# Changing a minibinder against a molluscan quinone dehydrogenase

The target is ribosyldihydronicotinamide dehydrogenase [quinone] from Mollusca.

Target sequence: MNKKTALIVYAHPEPKSFNSALRDTAVKTLQAQRYNVLVSDLYAQHFQPVISKTDIIGELEDPKHFNYPNEVGAAYKNDSLCLDVKQEIQKLKLADLVIFQFPMQWASVPAILKGWFERVLIKDFAFSFPKMLDEGLIKGKKAVLSFTTGCPGGMFTPNGLLGDLNVILWPIQYCTLRFCGFDVLKPQCSFSPTHADDKQREEMLNAWGTRLKNILTEEPIMFPSLSNFDAQKWFVISDNNVEEQKNKEVGLSVGHHLGKKMPL

Starting binder, a minibinder: MNIFYDLKDASNEEVIAAAKAYIAELLREAAESTDEDEILFNELKARQIAIQLDRFIADIARGRVGDGDSEGYNL

Computed backbone of the complex, before any changes:
Amino acid sequence: MNKKTALIVYAHPEPKSFNSALRDTAVKTLQAQRYNVLVSDLYAQHFQPVISKTDIIGELEDPKHFNYPNEVGAAYKNDSLCLDVKQEIQKLKLADLVIFQFPMQWASVPAILKGWFERVLIKDFAFSFPKMLDEGLIKGKKAVLSFTTGCPGGMFTPNGLLGDLNVILWPIQYCTLRFCGFDVLKPQCSFSPTHADDKQREEMLNAWGTRLKNILTEEPIMFPSLSNFDAQKWFVISDNNVEEQKNKEVGLSVGHHLGKKMPL
Amino acid sequence: MNIFYDLKDASNEEVIAAAKAYIAELLREAAESTDEDEILFNELKARQIAIQLDRFIADIARGRVGDGDSEGYNL
Repeated sequence: MNKKTALIVYAHPEPKSFNSALRDTAVKTLQAQRYNVLVSDLYAQHFQPVISKTDIIGELEDPKHFNYPNEVGAAYKNDSLCLDVKQEIQKLKLADLVIFQFPMQWASVPAILKGWFERVLIKDFAFSFPKMLDEGLIKGKKAVLSFTTGCPGGMFTPNGLLGDLNVILWPIQYCTLRFCGFDVLKPQCSFSPTHADDKQREEMLNAWGTRLKNILTEEPIMFPSLSNFDAQKWFVISDNNVEEQKNKEVGLSVGHHLGKKMPL
Repeated sequence: MNIFYDLKDASNEEVIAAAKAYIAELLREAAESTDEDEILFNELKARQIAIQLDRFIADIARGRVGDGDSEGYNL
């Protein structure tokens, strides 16, 4: 009961990829830190990425109109979710730390990992209205993105061709993970390992392993709390807070949705 | 312990046997346990190892070897 559990959600099709080396570094280091470690190898599991009626076993609540969020929320409460989703939820329930290990694909997570978000972070398990952000149902768990890119890091800067990386990560770190209540840790970015030499790749693995030794003591990214939003106005930021929030450093990317200018 | 990584000098047959033995031990411990979280962890871990074993066997059959494969798609 005192032992921490880590879940690694791993999304790379090649078993000998650099992503697999990052996964193995995490498994080895966390086991040495006395974690219980689970891995969801989504490609090896043939994890279904597309939501459908087959995510629910038995009768739908409304067989004439398929409302996916309501149907899976009911199935979660009734223990009638399909097995693959149920097992991922069980893994997540055990976890204190969740690591998402993936190659960036089209400025986002791979489709199979997007499917994991859609099919696992379901209503009534991960969030409910108004259980969002700091009140999200996953509160108390930590999440970290560990990803690789094809492009070097300079391209993901305000002056780079791809722009500020934090804009790319906002839908994942804030709109998905923080929304459900995860404390989101700073991302681990392994830029362009294909263009790196063997020594540089080893340094990326060592940096990850070194960071993991004390990862639960890290301060999470600061995001706005739910209380900063007016529930009576459909959670727009409260009138008293608009200018104050623009001027605060809250999270790595916070402020753009509050009117902070996008990088040029 | 990662059986598929930590047994670097073992034959493929030895790795397969070790993985099967580990699955059996996890399930035996689950059957003897009264701690619901321990039972759940062991059952999930055993399923994880079984999936890893199936991948390992398939890779032997195909003769695949690691490379510096794509670590990003168009970005």

All structures and binding outcomes here are computed, not measured.

1. True or false: changing the binder's G to F at position 66 and L to V at position 75 improves predicted binding. False, it underperforms. V75 reaches beyond target W106, the leucine's partner, to M104, A107 and L162, while F66 loses the glycine's faint touch on target K16. The extra contacts do not explain the decline, and the starting design remains the current lead.

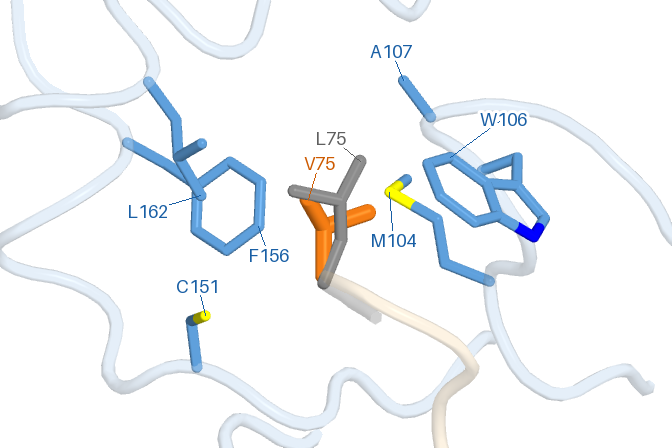
L to V at position 75 near target M104, W106, A107 and L162, with the old side chain gray, the new one orange and target residues blue. Here and below, any dashes link polar atoms that lie close in one sampled model; the text follows the consensus of the predictions, so the two can differ.

2. Do L to M at position 44 and V to L at position 65 sacrifice binding strength? Yes, the predicted loss is large. Binder L44 nestles among target L38, Q87, Q90 and K91, whereas V65 only grazes target K16. The variant cannot be placed reliably; perhaps flexible methionine fills that site less well than branched leucine.

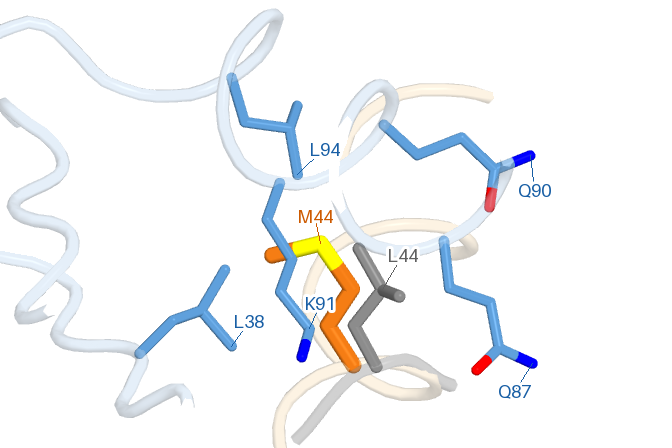
L to M at position 44, overlaid on the earlier pose near target L38, Q87, Q90 and K91.

3. Could L to P at position 40, Q to W at 48, E to G at 71 and L to H at 75 give a tighter hold? No, the modelled hold is far looser, with no dependable pose. Proline may distort the helix where binder L40 meets target Q90 and L94, and tryptophan cannot copy Q48's amide, which hydrogen-bonds to the target's V39 backbone. The tail also gives up side chains that touch target F18 and W106.

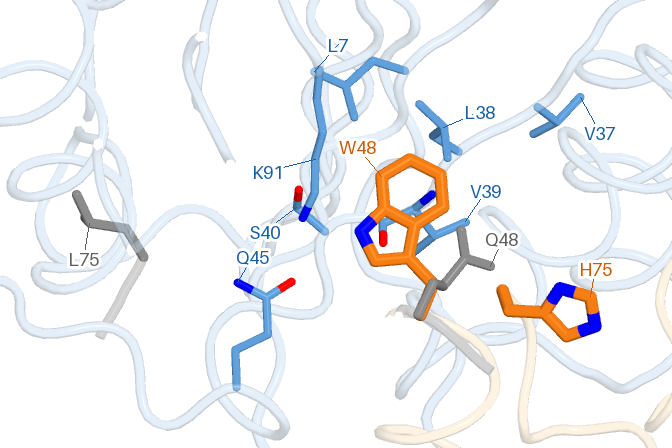
Q to W at position 48 and L to H at 75, overlaid on the earlier pose, with target V37, L38 and V39.

4. Is a variant with K to S at position 45 and G to V at 72 worth pursuing? No, it is expected to bind much worse. Binder K45 lies along target L38 and hydrogen-bonds to the V37 backbone, a reach that short serine seems unable to match. V72 ends up brushing target K16, and as the binder moves, Q48 loses its bond to target V39.

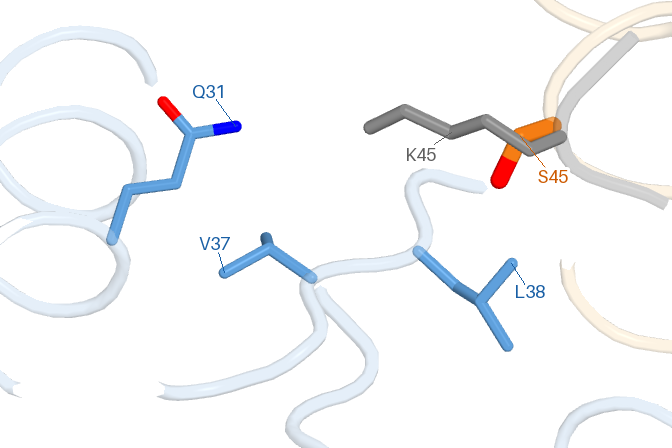
K to S at position 45 beside target Q31, V37 and L38.

5. Do I to V at position 3, S to P at 11, R to E at 28 and S to A at 70 strengthen predicted binding? Yes, it appears stronger, and this variant becomes the current lead. None of the new residues holds a lasting contact, and S70's backbone bond to target H12 disappears. The binder's tail now lies differently, with N74 against target R23 instead of W106, but the contacts do not reveal which change helps.

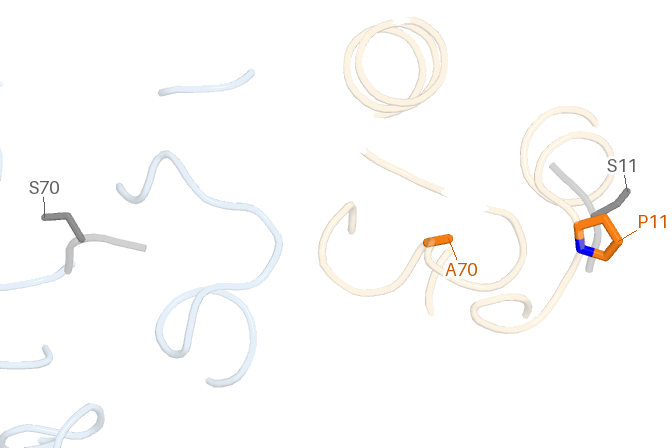
S to A at position 70 and S to P at 11, with the old binder overlaid on the new pose and no target residue in range.

6. In the model, do Y to H at position 5, K to I at 8, I to Y at 51 and N to P at 74 tighten or loosen the complex? They loosen it greatly, leaving its arrangement uncertain. In the current lead, Y5 touches target D24 and K28, I51 rests against target A44 and Q45, N74 meets target R23, and K8 has no partner. A smaller ring at 5, a bulkier one at 51 or a stiffer tail could each be responsible.

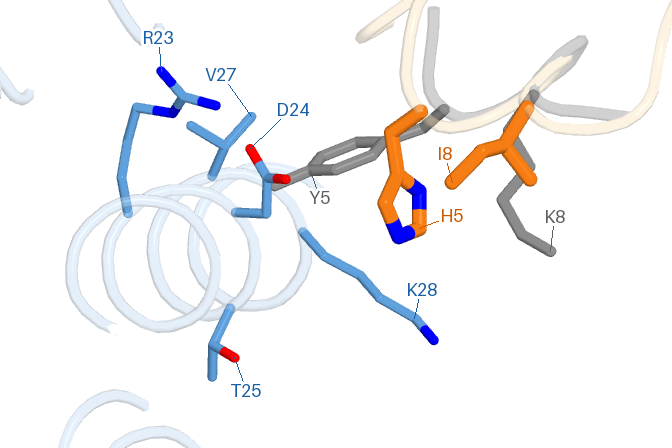
Y to H at position 5 and K to I at 8 near target D24 and K28.

7. True or false: E to F at position 38, L to G at 44, Q to M at 48 and R to F at 55 outperform the current lead. False, predicted binding falls sharply and no convincing pose emerges. Binder E38 has no partner, but glycine removes L44's packing and methionine lacks Q48's hydrogen-bonding amide. Phenylalanine can form neither R55's salt bridge with target D41 nor its bond to the P13 backbone.

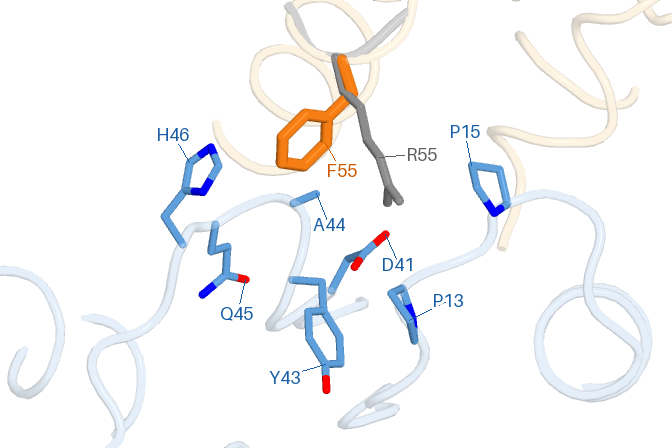
R to F at position 55, overlaid on the earlier pose near target P13, P15, D41 and A44.

8. Do M to N at position 1, I to H at 51 and N to S at 74 sacrifice strength? Yes, modelled binding weakens. N1 gains a hydrogen bond to target Q31, and the S74 backbone gains one to target R23. However, H51 keeps only target Q45 and loses A44, whose methyl group may prefer a nonpolar neighbour like isoleucine.

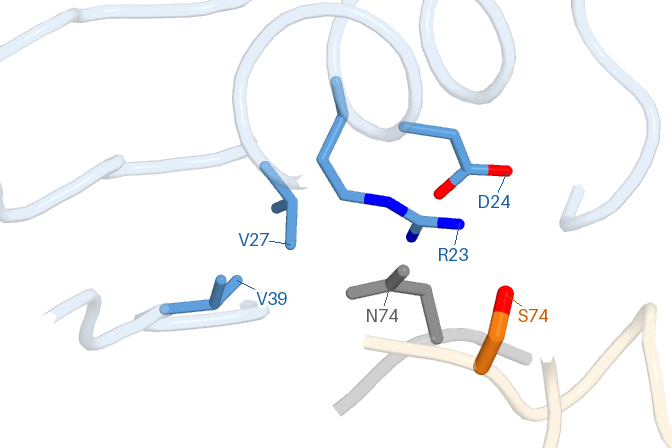
N to S at position 74 near target R23, D24 and V27.

9. Could R to K at position 62 and N to G at 74 give a tighter hold? Yes, the predicted hold is tighter, and both changes join the current lead. Neither residue at 62 engages the target, and G74 only skims target R23, where asparagine sat against it. Glycine may let the tail settle more comfortably, though the contacts alone do not explain the gain.

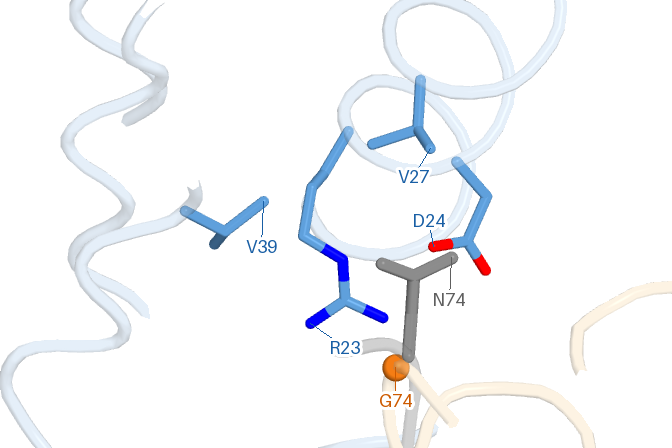
N to G at position 74 near target R23, D24 and V27.

10. Is a variant with Y to D at position 5 and D to Y at 37 worth pursuing? No, its computed binding is far worse. Y37 keeps target L94 and adds hydrogen bonds to target T5 and N36, but D5 loses the tyrosine's contact with target K28. The binder repositions, and its tail trades backbone bonds to target K16 and R23 for contacts around W106, apparently a poor exchange.

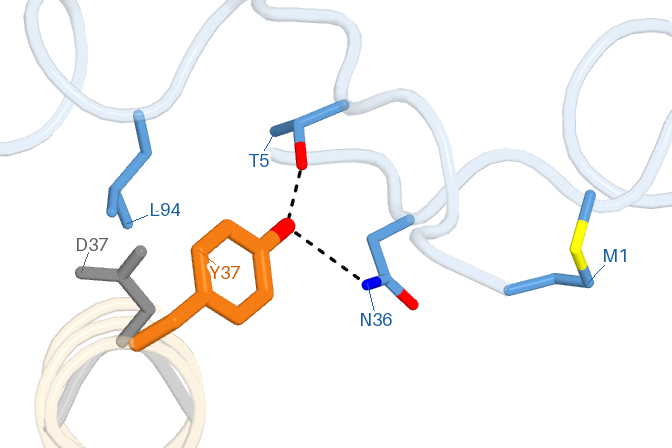
D to Y at position 37 among target M1, T5, N36 and L94.

11. Do R to N at position 55, D to Q at 69, E to Y at 71 and G to A at 72 strengthen predicted binding? No, it appears much weaker. The neutral replacements at 55 and 69 give up salt bridges to target D41 and K16, respectively. N55 finds target A44 and H46, and Y71 and A72 find target P15, but in the altered pose binder K45 lets go of target V37 and L38.

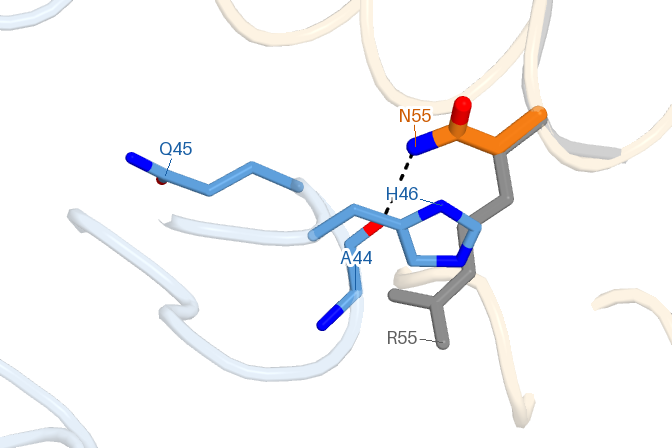
R to N at position 55, with the old binder overlaid on the new pose, near target A44, Q45 and H46.

12. In the model, do L to F at position 44, K to H at 45, R to Y at 55 and E to D at 71 tighten or loosen the complex? They loosen it severely, and no trustworthy placement remains. Rings may fit poorly where the binder's L44 and K45 meet target L38, and tyrosine has no positive charge for target D41. Binder E71 bonds to target K16 through its backbone, which aspartate could in principle still do.

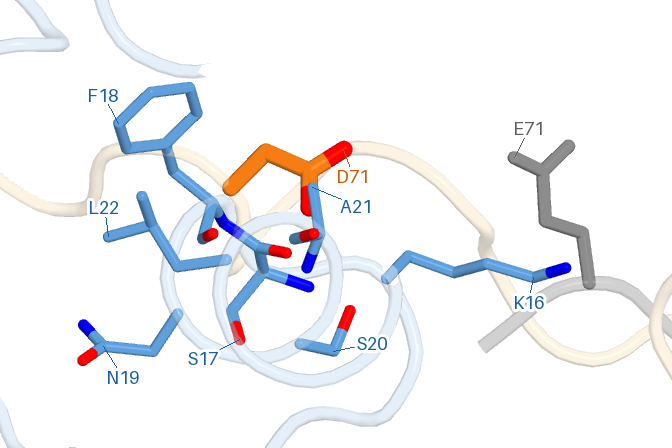
E to D at position 71, overlaid on the earlier pose near target K16, S17 and F18.

13. True or false: K to W at position 45 and D to L at 59 outperform the current lead. False, the prediction is far worse. W45 leans on target V39 instead of bonding to the V37 backbone, and L59 loses a marginal contact with target P15. The binder also slips, separating its Y5 from target K28 and its R55 from target P15.

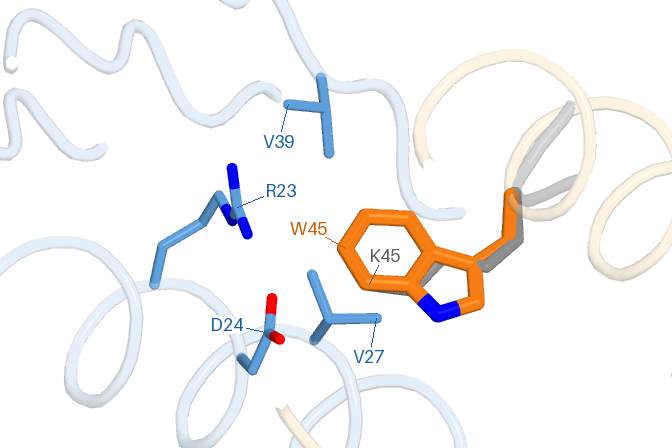
K to W at position 45, with the old binder overlaid on the new pose, near target R23, V27 and V39.

14. Do R to L at position 55 and E to F at 71 sacrifice strength? Yes, predicted binding drops. Uncharged L55 hardly reaches target D41 and A44, so arginine's salt bridge and hydrogen bond are gone. F71 moves from target K16 to T194, and binder D69 loses its backbone bond to K16 as the pose changes.

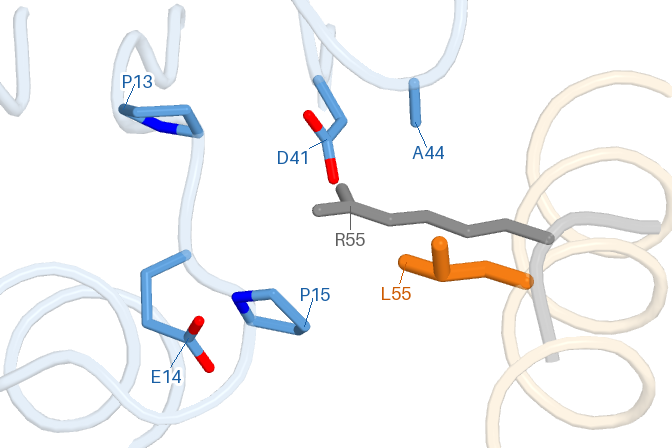
R to L at position 55 near target P13, P15, D41 and A44.

15. Could Q to I at position 48 and E to Q at 71 give a tighter hold? No, the computed hold is much looser, without a credible pose. Q71 still has the backbone that bonds to target K16, although it loses a charge. The likelier cause is isoleucine, whose side chain cannot hydrogen-bond to the target's V39 backbone.

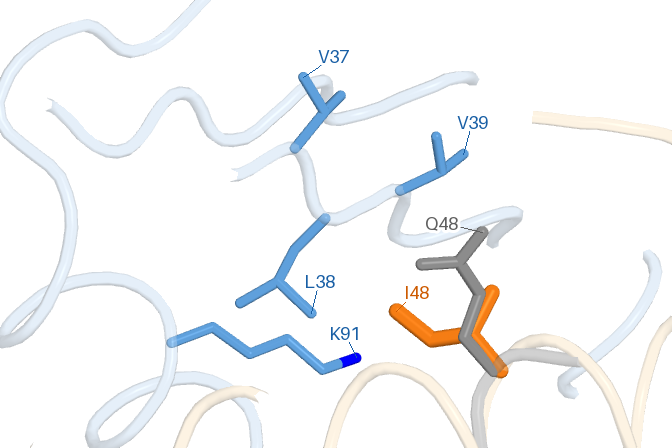
Q to I at position 48, overlaid on the earlier pose near target L38, V39 and K91.

16. Is a variant with L to R at position 44, R to M at 55 and D to L at 59 worth pursuing? No, it is predicted to bind far worse, and its position is unresolved. R44 would bring positive charge beside target K91 and nonpolar L38, while M55 removes the charge that pairs with target D41. Binder D59 contributes only a glancing contact with target P15.

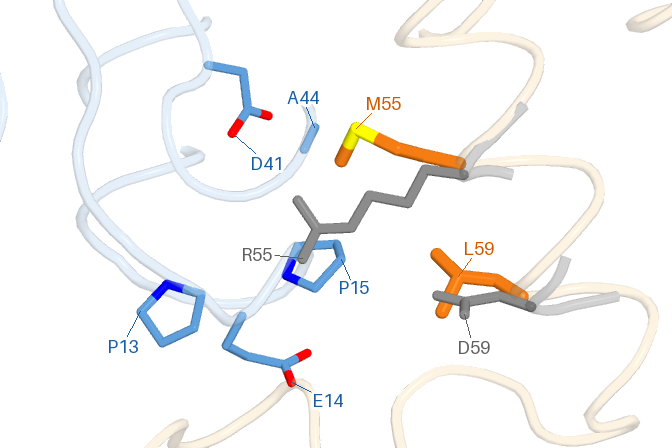
R to M at position 55 and D to L at 59, overlaid on the earlier pose near target P15, D41 and A44.

17. Do E to P at position 36, A to S at 58 and G to T at 66 strengthen predicted binding? Yes, it appears stronger, and the variant becomes the current lead. None of these positions engages the target consistently before or after, so contacts offer no explanation. Proline near the start of a helix may steady the binder's shape.

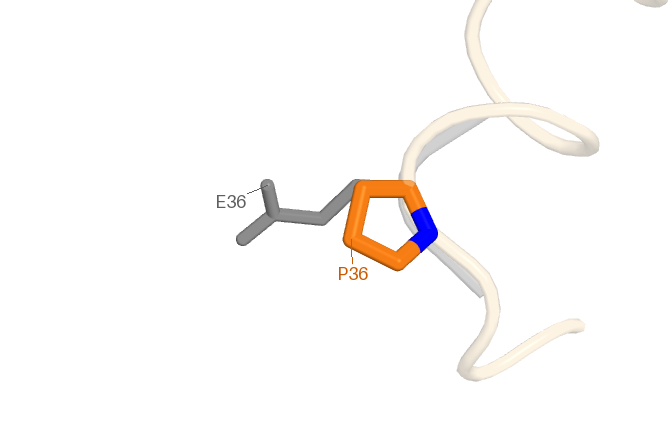
E to P at position 36, with no target residue close enough to show.

The best design combines the changes from rounds 5, 9 and 17. It has a confidently modelled interface and is predicted to bind far better than the start.

Final binder: MNVFYDLKDAPNEEVIAAAKAYIAELLEEAAESTDPDEILFNELKARQIAIQLDRFISDIAKGRVTDGDAEGYGL

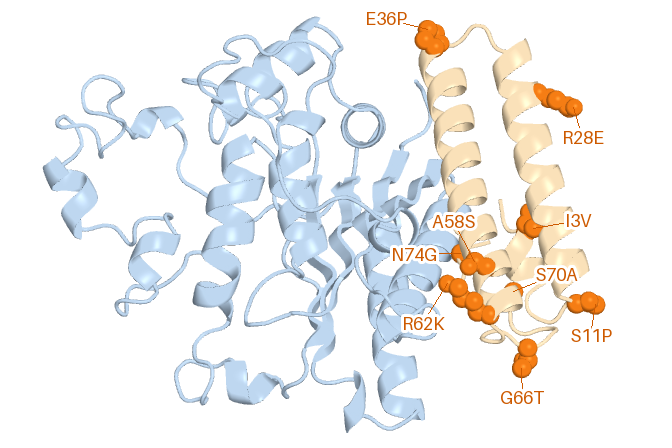
The final complex, with the target pale blue, the binder pale orange and side chains that differ from the start as orange spheres.

The predictions favor preserving one face of the binder's third helix. Nonpolar L40, F41 and L44 cover target L38, Q90, K91 and L94, and I51 meets target A44 and Q45. Long polar side chains supply hydrogen bonds: K45 to the target's V37 backbone, Q48 to its V39 backbone, and R47 to its Q87. Positively charged R55 pairs with target D41. Outside this helix, the models favor aromatic Y5 against target K28, acidic D69 beside target K16, and a tail whose backbone bonds to target K16 and R23.

Every variant altering binder position 5, 44, 45, 48, 51, 55 or 71 fares worse, although each carries several changes, so no single residue is proved essential. The predictions argue against crowding the helix face with rings, stripping its hydrogen-bonding or charged groups, or chasing new contacts at the expense of existing ones. The modelled gains come from changes at the margins of the interface or away from it.